# Changing a nanobody against an Enterobacter DUF1883 protein

The target is a DUF1883 domain-containing protein from Enterobacter bugandensis, possibly a single domain of it: MDNVVAEKLFLKENDGVRVNSNDRCAIFLLNDFELNSFISALKRGMLTPVYQSTPVEVFSPSSEIWNVVICFQGAARKIRFNMERIESLD

The starting binder is a 122-residue nanobody: QVQLQESGGGLVQPGGSLRLSCSASGSTSGINVMGWYRQALGKQRELVANININGKTRYIDSVKGRFTISRDNAKNMVYLQMNSLKPEDTAVYFCNAIKQLGRGFIQQESYWGQGTQVTVSS

Backbone model:
């Protein structure tokens, strides 16, 4: 799983994350129950992410703790990326 | 799969107003978030405002109090009311729709309109 990274974080409804990279990526928001089956499906080739050019932004549908899973296409020799939170400020 | 059509851009004097409209057509089931991004000459595209299917909004600080985003879920329309426009609001404004893909695992895919020019100048 060389092209997959994950980070667990809390996102309020309509908060999000932005990923910048030298590679194309797909971002999944997964709860803990989904994570193991997701990894298994990805390893078995049962799941084909839709890779997009960065910046890629996703927004949480509900306020909860998410596993933010970033799947890179793997076209770059060395993948470089950062992830920024998109949060409301009052 | 999702086609976005913008309208309402134009030339306006500082302090003026414009209303942008965007319609989504095609495979619109699963569109959860709609919004507006802008790209000024020589700059990166930036989020301006978005609104989710529950009506929850987000604005960047520089437009808070001046811009209002609204949505008609039944018609798959999103609107941006832009008041008290300033020269620094000059940009191409892009409609964005984020669609939830597939079953089981949530992936979000962005769709973009062609852009509409907003120019604020004396």
């Amino acid at each position: 799983m060389d092209n997959v990274v994950a980070e667990k974080l809390f996102l309020k409804e309509n908060d999000g994350v932005r990923v910048n990279s030298n590679d194309r990526c797909a971002i999944f928001l997964l709860n803990d129950f989904e994570l193991n089956s997701f990894i298994s499906a990805l390893k078995r080739g049962m799941l084909t992410p839709v890779y997009q050019s960065t910046p890629v932004e996703v927004f949480s549908p509900s306020s909860e703790i998410w596993n933010v899973v970033i799947c890179f296409q793997g076209a770059a020799r060395k993948i470089r990326f950062n992830m920024e939170r998109i949060e409301s400020l009052d | 799969q999702v086609q976005l059509q913008e309208s309402g851009g134009g030339l306006v004097q500082p302090g003026g107003s414009l209303r942008l409209s965007c319609s989504a057509s095609g495979s619109t089931s699963g569109i959860n978030v709609m919004g507006w991004y802008r790209q000024a000459l020589g700059k990166q595209r930036e989020l301006v405002a978005n609104i989710n299917i529950n009506g929850k909004t987000r604005y960047i600080d520089s437009v808070k109090g001046r811009f209002t985003i609204s949505r008609d879920n039944a018609k798959n329309m999103v609107y941006l009311q832009m008041n008290s426009l300033k020269p620094e609001d000059t940009a191409v404004y892009f409609c964005n729709a984020i669609k939830q893909l597939g079953r089981g695992f949530i992936q979000q895919e962005s769709y973009w309109g062609q852009g509409t020019q907003v120019t604020v100048s004396s």

The target site combines strands (including N14, D15, A26 to L30 and E57 to F59), a helix (E34, S37, F38, A41) and loops (including E13, L47, V50, Q52 and E87). The binder's CDR2 meets the polar stretch from E13 to D15, CDR3 reaches the greasier surface around F28, and the framework touches E57 and F59.

All structures and binding effects here are evaluated in silico, not measured. Numbering is sequential along each chain, without an antibody scheme. Each candidate changes the binder and is compared with the reference, the best design so far.

## Candidate 1

Q: In CDR3, L101 rests against target V50. What does L101→K do?

A: The candidate scores level with the reference, which stays. Lysine finds no lasting partner on the target, suggesting that this hydrophobic contact contributes little.

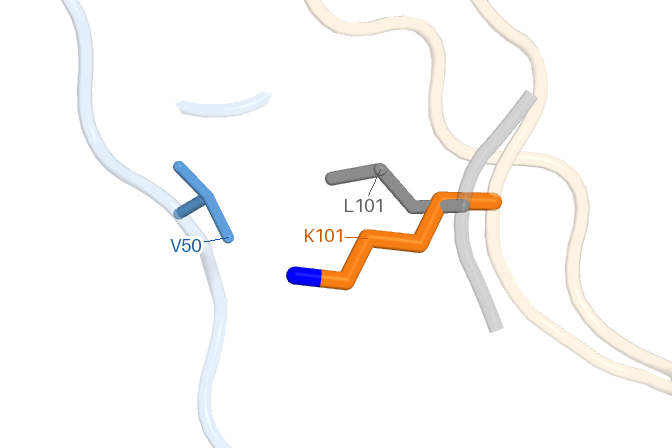
L101→K beside V50, with the old side chain gray, the new one orange and target residues blue. In every panel, a dashed line is a polar contact in that particular model; the description keeps to bonds found in a majority of the models.

## Candidate 2

Q: G104 in CDR3 only grazes target E34. How does G104→R fare?

A: It is predicted to boost binding and becomes the reference. Arginine merely brushes target E34 and S37, while binder Q108 gains a backbone hydrogen bond to target Q52. Positive charge near E34 or a less flexible loop might help, but the contacts do not settle the reason.

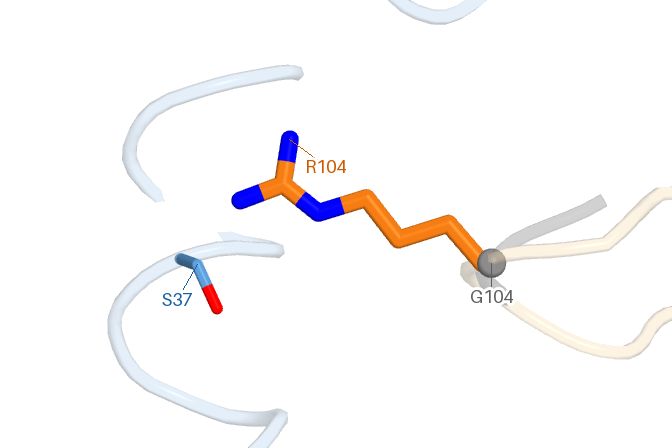
G104→R with target S37.

## Candidate 3

Q: F105 in CDR3 nestles among target F28, L30, E34, S37 and F38. What follows from F105→G?

A: The calculation disfavors it, and it is dropped. Glycine only skims target L29. Binder R104 gains a salt bridge to target E64, and the bond from binder Q108 to target Q52 disappears. The new charge pair apparently cannot replace a ring covering hydrophobic surface.

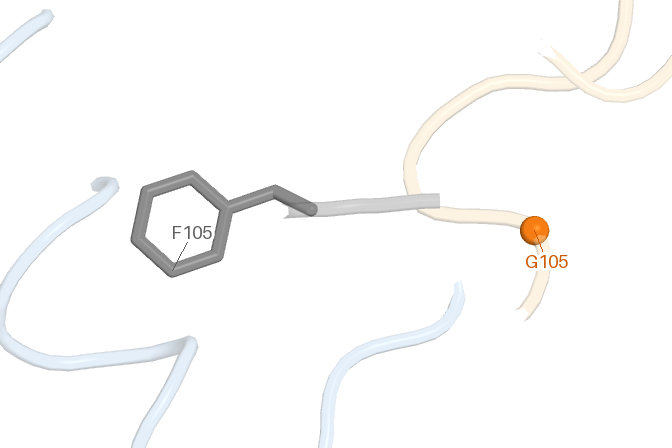
F105→G, with the old binder laid onto the new pose.

## Candidate 4

Q: S29 in CDR1 has no consistent contact with the target. What about S29→F?

A: Predicted binding is essentially unchanged, so serine stays. The ring finds no partner either, and a larger hydrophobic group probably offers nothing without a surface to cover.

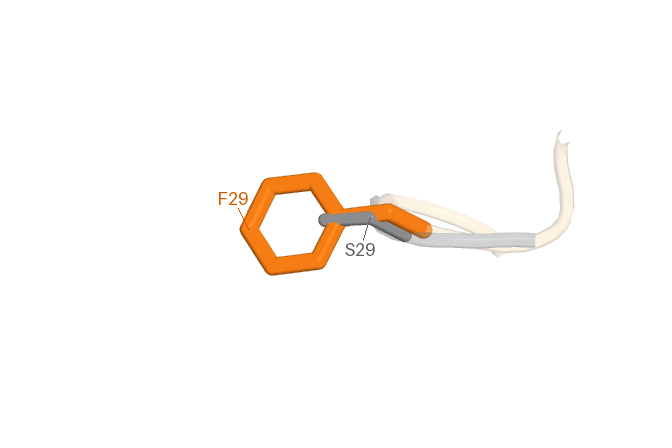
S29→F, with no target residue close enough to draw.

## Candidate 5

Q: K56 in CDR2 lies against target N14 and forms a backbone hydrogen bond with it, while E109 in CDR3 brushes target V50 and Q52. How does K56→V/E109→A compare?

A: This pair is expected to enhance affinity, and both changes enter the reference. V56 keeps the backbone bond and contacts target E13 as well as N14. A109 just grazes target Q52, and binder Q108 loses its bond to that residue. Valine may fit the surface more snugly, or removing a glutamate may suit this acidic target, but neither change is tested alone.

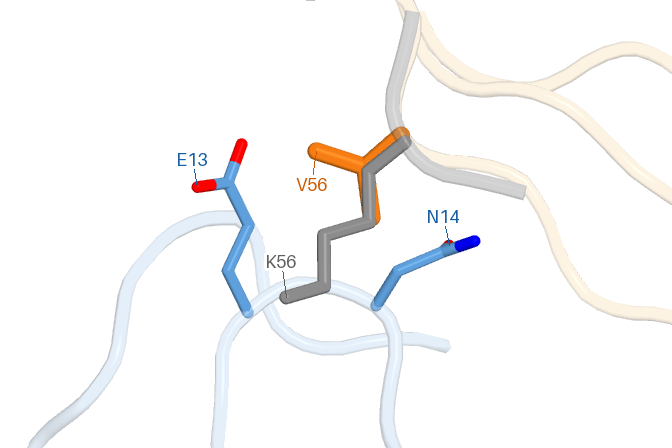
K56→V with target E13 and N14.

## Candidate 6

Q: I106 in CDR3 lightly touches target F28 and L29. What is the effect of I106→F?

A: The calculation has no real preference, and isoleucine is retained. Phenylalanine makes the same glancing contacts, so its extra bulk seems to go unused.

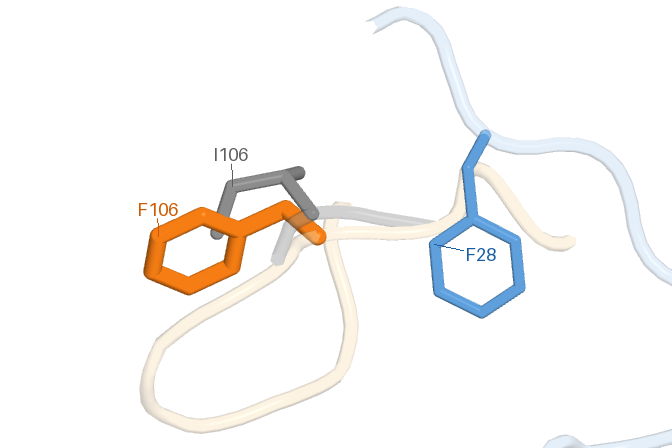
I106→F with target F28.

## Candidate 7

Q: V33 in CDR1 skims target N14 and F59, and F105 sits in the patch around target F28 and F38, which now includes L47. What happens with V33→R/F105→Y?

A: The candidate scores far below the reference and is set aside. Y105 keeps most of the ring contacts and hydrogen-bonds to target S37, while R33 leans on target F59. However, binder N50, N52 and N54 lose their hydrogen bonds to target N14 and E13. The bulky arginine may disturb CDR2, though the tyrosine cannot be ruled out.

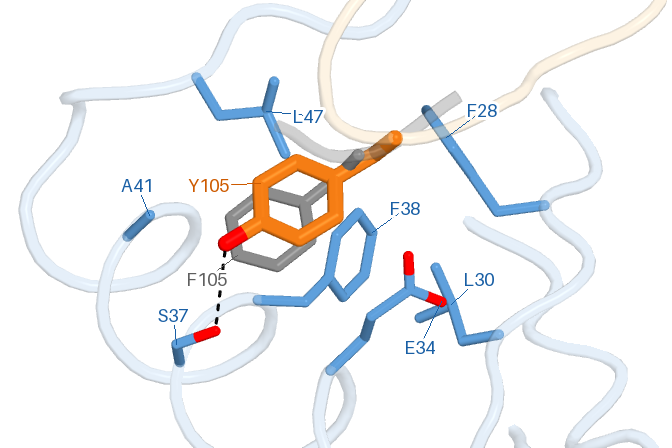
F105→Y with target F28, L30, E34, S37, F38, A41 and L47.

## Candidate 8

Q: L101 touches target V50, and F105 covers the patch around target F28. Where does L101→I/F105→L land?

A: It is expected to be a much weaker binder and is not kept. I101 still meets V50, but L105 has no stable contact. Binder K64 also loses a salt bridge to target D90, and binder Q107 leaves target A26. The vacated patch is the likelier cause, although this pair cannot separate the changes.

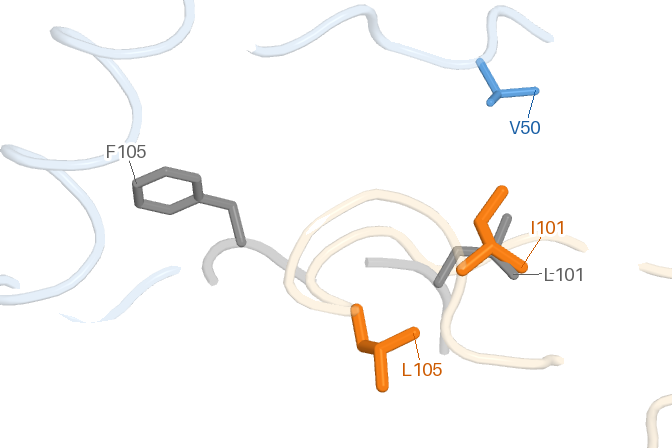
L101→I/F105→L near target V50, with the old binder laid onto the new pose.

## Candidate 9

Q: R104 makes only light contact with target E34 and S37. What does R104→P bring?

A: The change is predicted to diminish binding sharply, so arginine stays. Proline grazes target L47, binder R58 gains contacts with target I86 and S88, and the salt bridge from binder K64 to target D90 is lost. Glycine also lacks a charge and costs less here, so proline's constrained backbone may be a further problem beside F105.

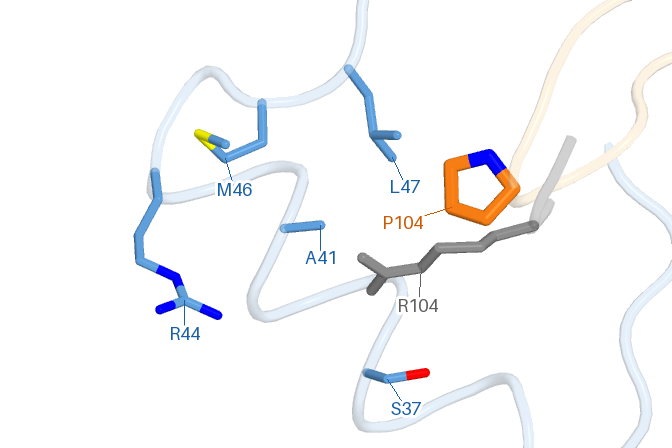
R104→P with target S37, A41, R44, M46 and L47.

## Candidate 10

Q: In CDR2, N50 hydrogen-bonds to target N14, while N52 bonds to target E13 and touches N14. How does N50→T/N52→D perform?

A: It is strongly disfavored by the calculation and discarded. The model cannot place this binder reliably, so its contacts are unknown. Aspartate would replace a hydrogen-bond donor with a negative charge facing E13, and threonine might not reach N14. Either could be responsible.

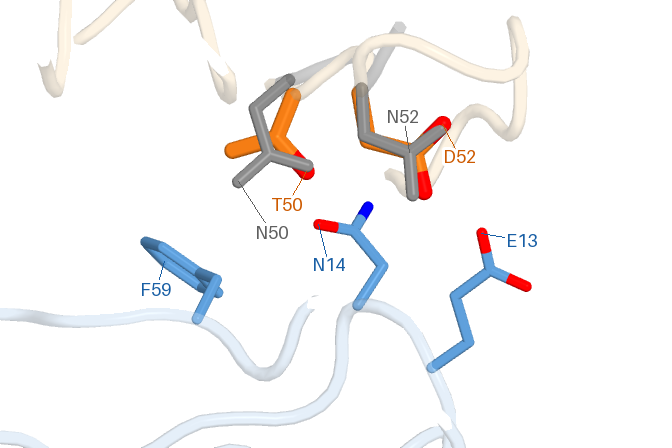
N50→T/N52→D laid onto the earlier design's pose, with target E13, N14 and F59.

## Candidate 11

Q: N52 donates a hydrogen bond to target E13 and lies against N14. What comes of N52→L?

A: A large drop in affinity is expected, and the reference stands. Leucine touches both residues but cannot make the bond. Binder V56 also loses its hold on target N14, which binder R58 now leans against. Similar size seems a poor substitute for the amide.

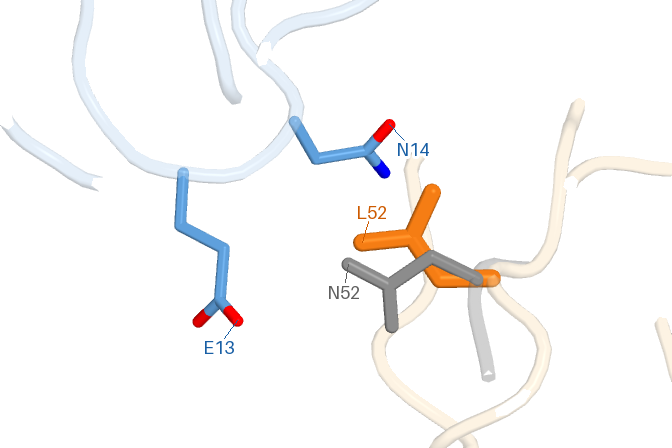
N52→L with target E13 and N14.

## Candidate 12

Q: V33 brushes target N14 and F59, and I106 brushes target F28 and L29. What is the verdict on V33→D/I106→L?

A: This candidate scores far below the reference, and neither change is adopted. The binder takes a different pose, with D33 hydrogen-bonded to the backbone of target T48 and L106 skimming target V58. Since position 106 tolerates phenylalanine, suspicion falls on the charge at 33, as in candidate 7, but neither pair isolates it.

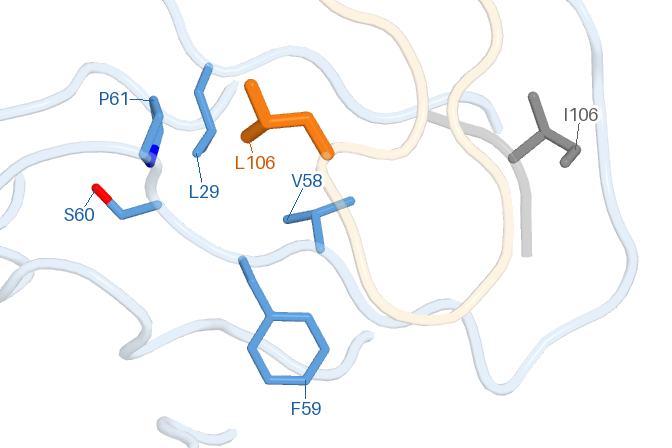
I106→L with target L29, V58, F59, S60 and P61, the old binder laid onto the new pose.

## Candidate 13

Q: R58 in CDR2 forms a salt bridge with target D15, hydrogen-bonds to the backbone of N14 and E87, and rests on I86 and E87. How does R58→M fare?

A: It is predicted to diminish binding greatly and goes no further. No dependable pose emerges. Methionine is long and flexible but lacks arginine's charge and hydrogen-bond donors, which probably tie these parts of the target to the binder.

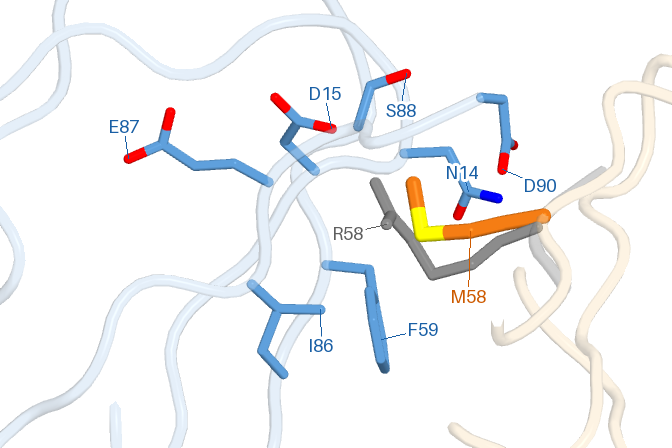
R58→M laid onto the earlier design's pose, with target N14, D15, F59, I86, E87, S88 and D90.

## Candidate 14

Q: Q107 in CDR3 lies against target A26, F28 and V50, and hydrogen-bonds to the V50 backbone. What does Q107→L do?

A: The result is expected to be a far weaker binder, so glutamine remains. Leucine retains only F28. Binder I106 gains target P61 and W66, but binder L101, F105 and S110 lose target V50, F28 and Q52, respectively. The amide's bond likely holds the loop in position.

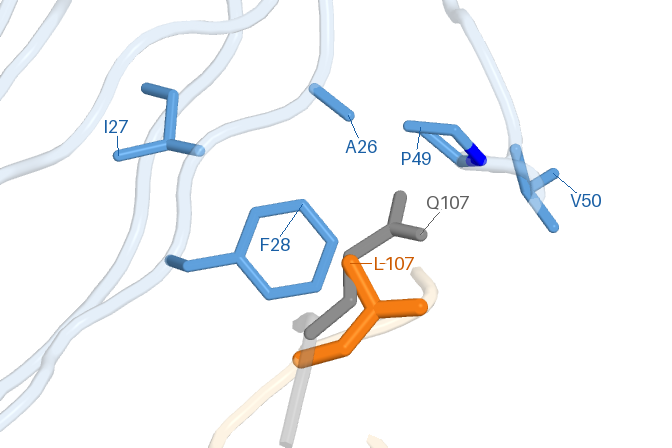
Q107→L with target A26, I27, F28, P49 and V50.

## Candidate 15

Q: S110 in CDR3 makes a backbone hydrogen bond with target Q52. How does S110→P compare?

A: It scores about the same, leaving the reference in place. Proline only grazes Q52, but binder Q108 picks up a backbone bond to it, perhaps compensating. Binder F105 loses target L30 and E34, and binder Q107 loses target A26, with no evident net cost.

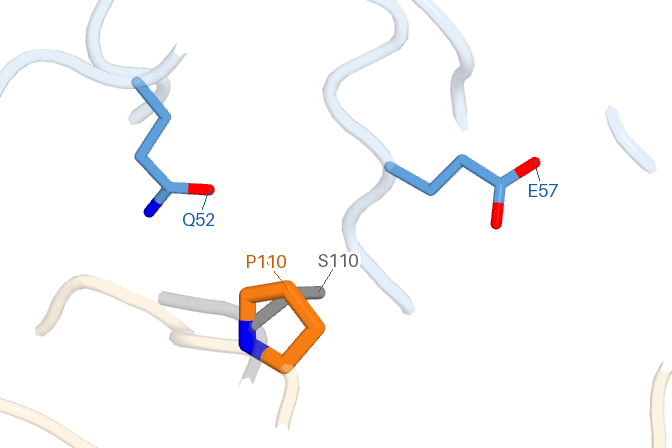
S110→P with target Q52 and E57.

## Candidate 16

Q: N52 bonds to target E13 and contacts N14. What happens with N52→V?

A: The calculation heavily disfavors it, and asparagine stays. Valine makes no lasting contact, and binder N50 and N54 lose their bonds to target N14 and E13. New contacts elsewhere, such as binder I60 with target L89, do not make up for this. Together with the leucine result, this suggests that N52 supports a wider polar network.

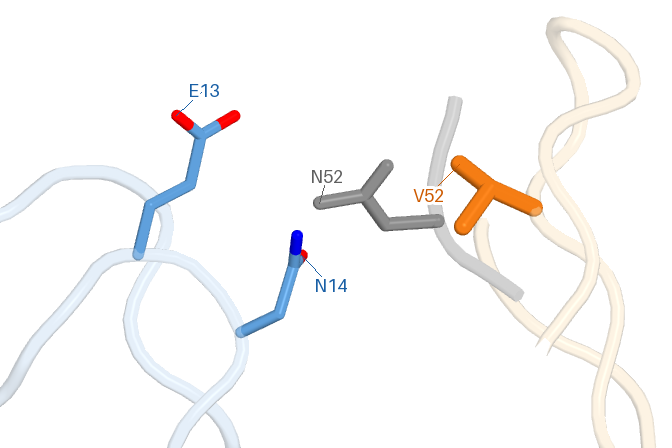
N52→V with target E13 and N14.

## Candidate 17

Q: Q108 in CDR3 touches target V58 and hydrogen-bonds to the backbone of F59. What follows from Q108→L?

A: The candidate is favored by the calculation and becomes the reference. Leucine settles against target L29 and V58. Backbone-to-backbone hydrogen bonds now join binder L108 to target I27 and binder I106 to target L29, while binder I98 moves from target F59 to V58. The hydrophobic side chain plausibly helps CDR3 pair with the target strand.

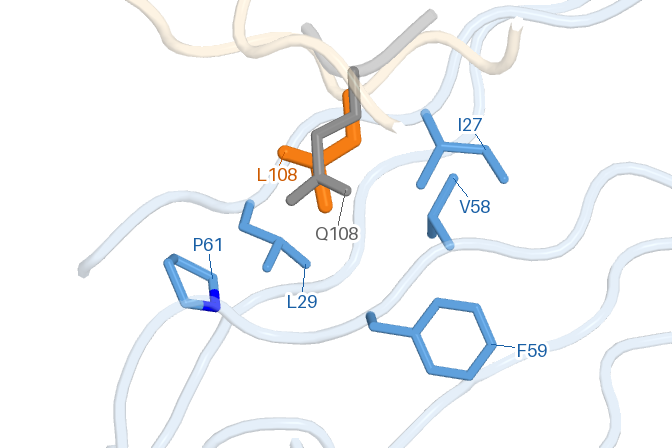
Q108→L with target I27, L29, V58, F59 and P61.

## Candidate 18

Q: F105 contacts target F28, L30, E34, S37, F38 and L47. What does F105→L do on its own?

A: It is expected to reduce affinity severely and is not kept. The model finds no trustworthy placement for the binder. This agrees with candidate 8 and suggests that the patch needs a broad, flat ring, beyond hydrophobicity alone.

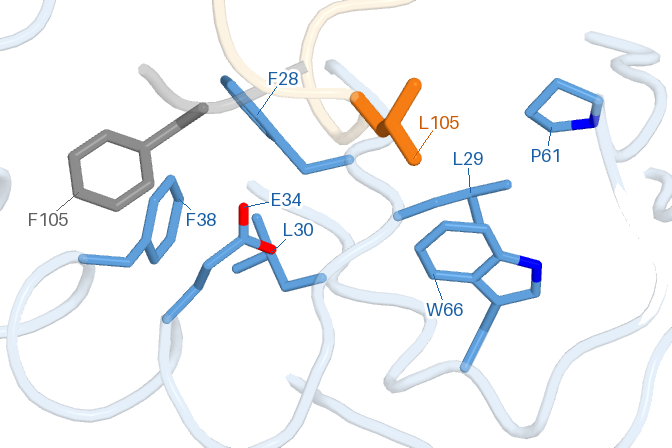
F105→L laid onto the earlier design's pose, with target F28, L29, L30, E34, F38, P61 and W66.

## The resulting design

The best design is candidate 17, carrying K56→V/G104→R/Q108→L/E109→A. It scores far above the start, and its interface is predicted with confidence.

Its sequence is: QVQLQESGGGLVQPGGSLRLSCSASGSTSGINVMGWYRQALGKQRELVANININGVTRYIDSVKGRFTISRDNAKNMVYLQMNSLKPEDTAVYFCNAIKQLGRRFIQLASYWGQGTQVTVSS

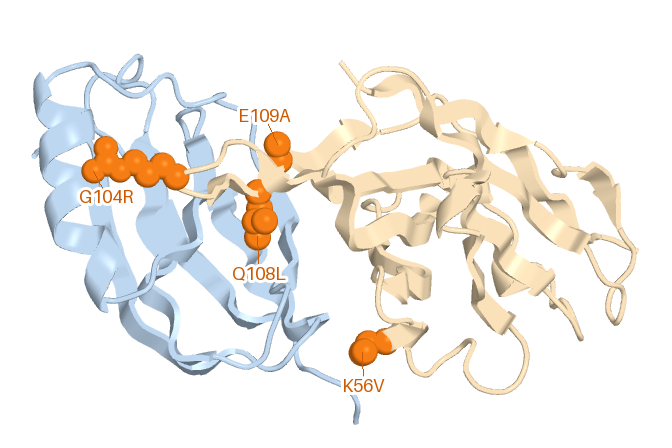
The final complex, target pale blue and binder pale orange, with side chains that differ from the start as orange spheres.

## What this target wants

At target E13 to D15, the predictions favor polar partners: asparagine at binder position 52, alongside N50 and N54, and arginine at 58 for the salt bridge and backbone bonds. Hydrophobic replacements at 52 or 58 are strongly disfavored.

In CDR3, they favor phenylalanine at 105 for the patch around target F28 and F38, glutamine at 107 to reach the target V50 backbone, and leucine at 108 against target L29 and V58. The neighboring positions 107 and 108 show why the local partner matters, as the same glutamine-to-leucine change has opposite predicted effects. Arginine is preferred at 104, and V56 and A109 are favored as a pair.

The predictions argue against glycine or leucine at 105, proline at 104 and, less certainly, a charge at 33. The single changes tried at 29, 101, 106 and 110 make little computed difference.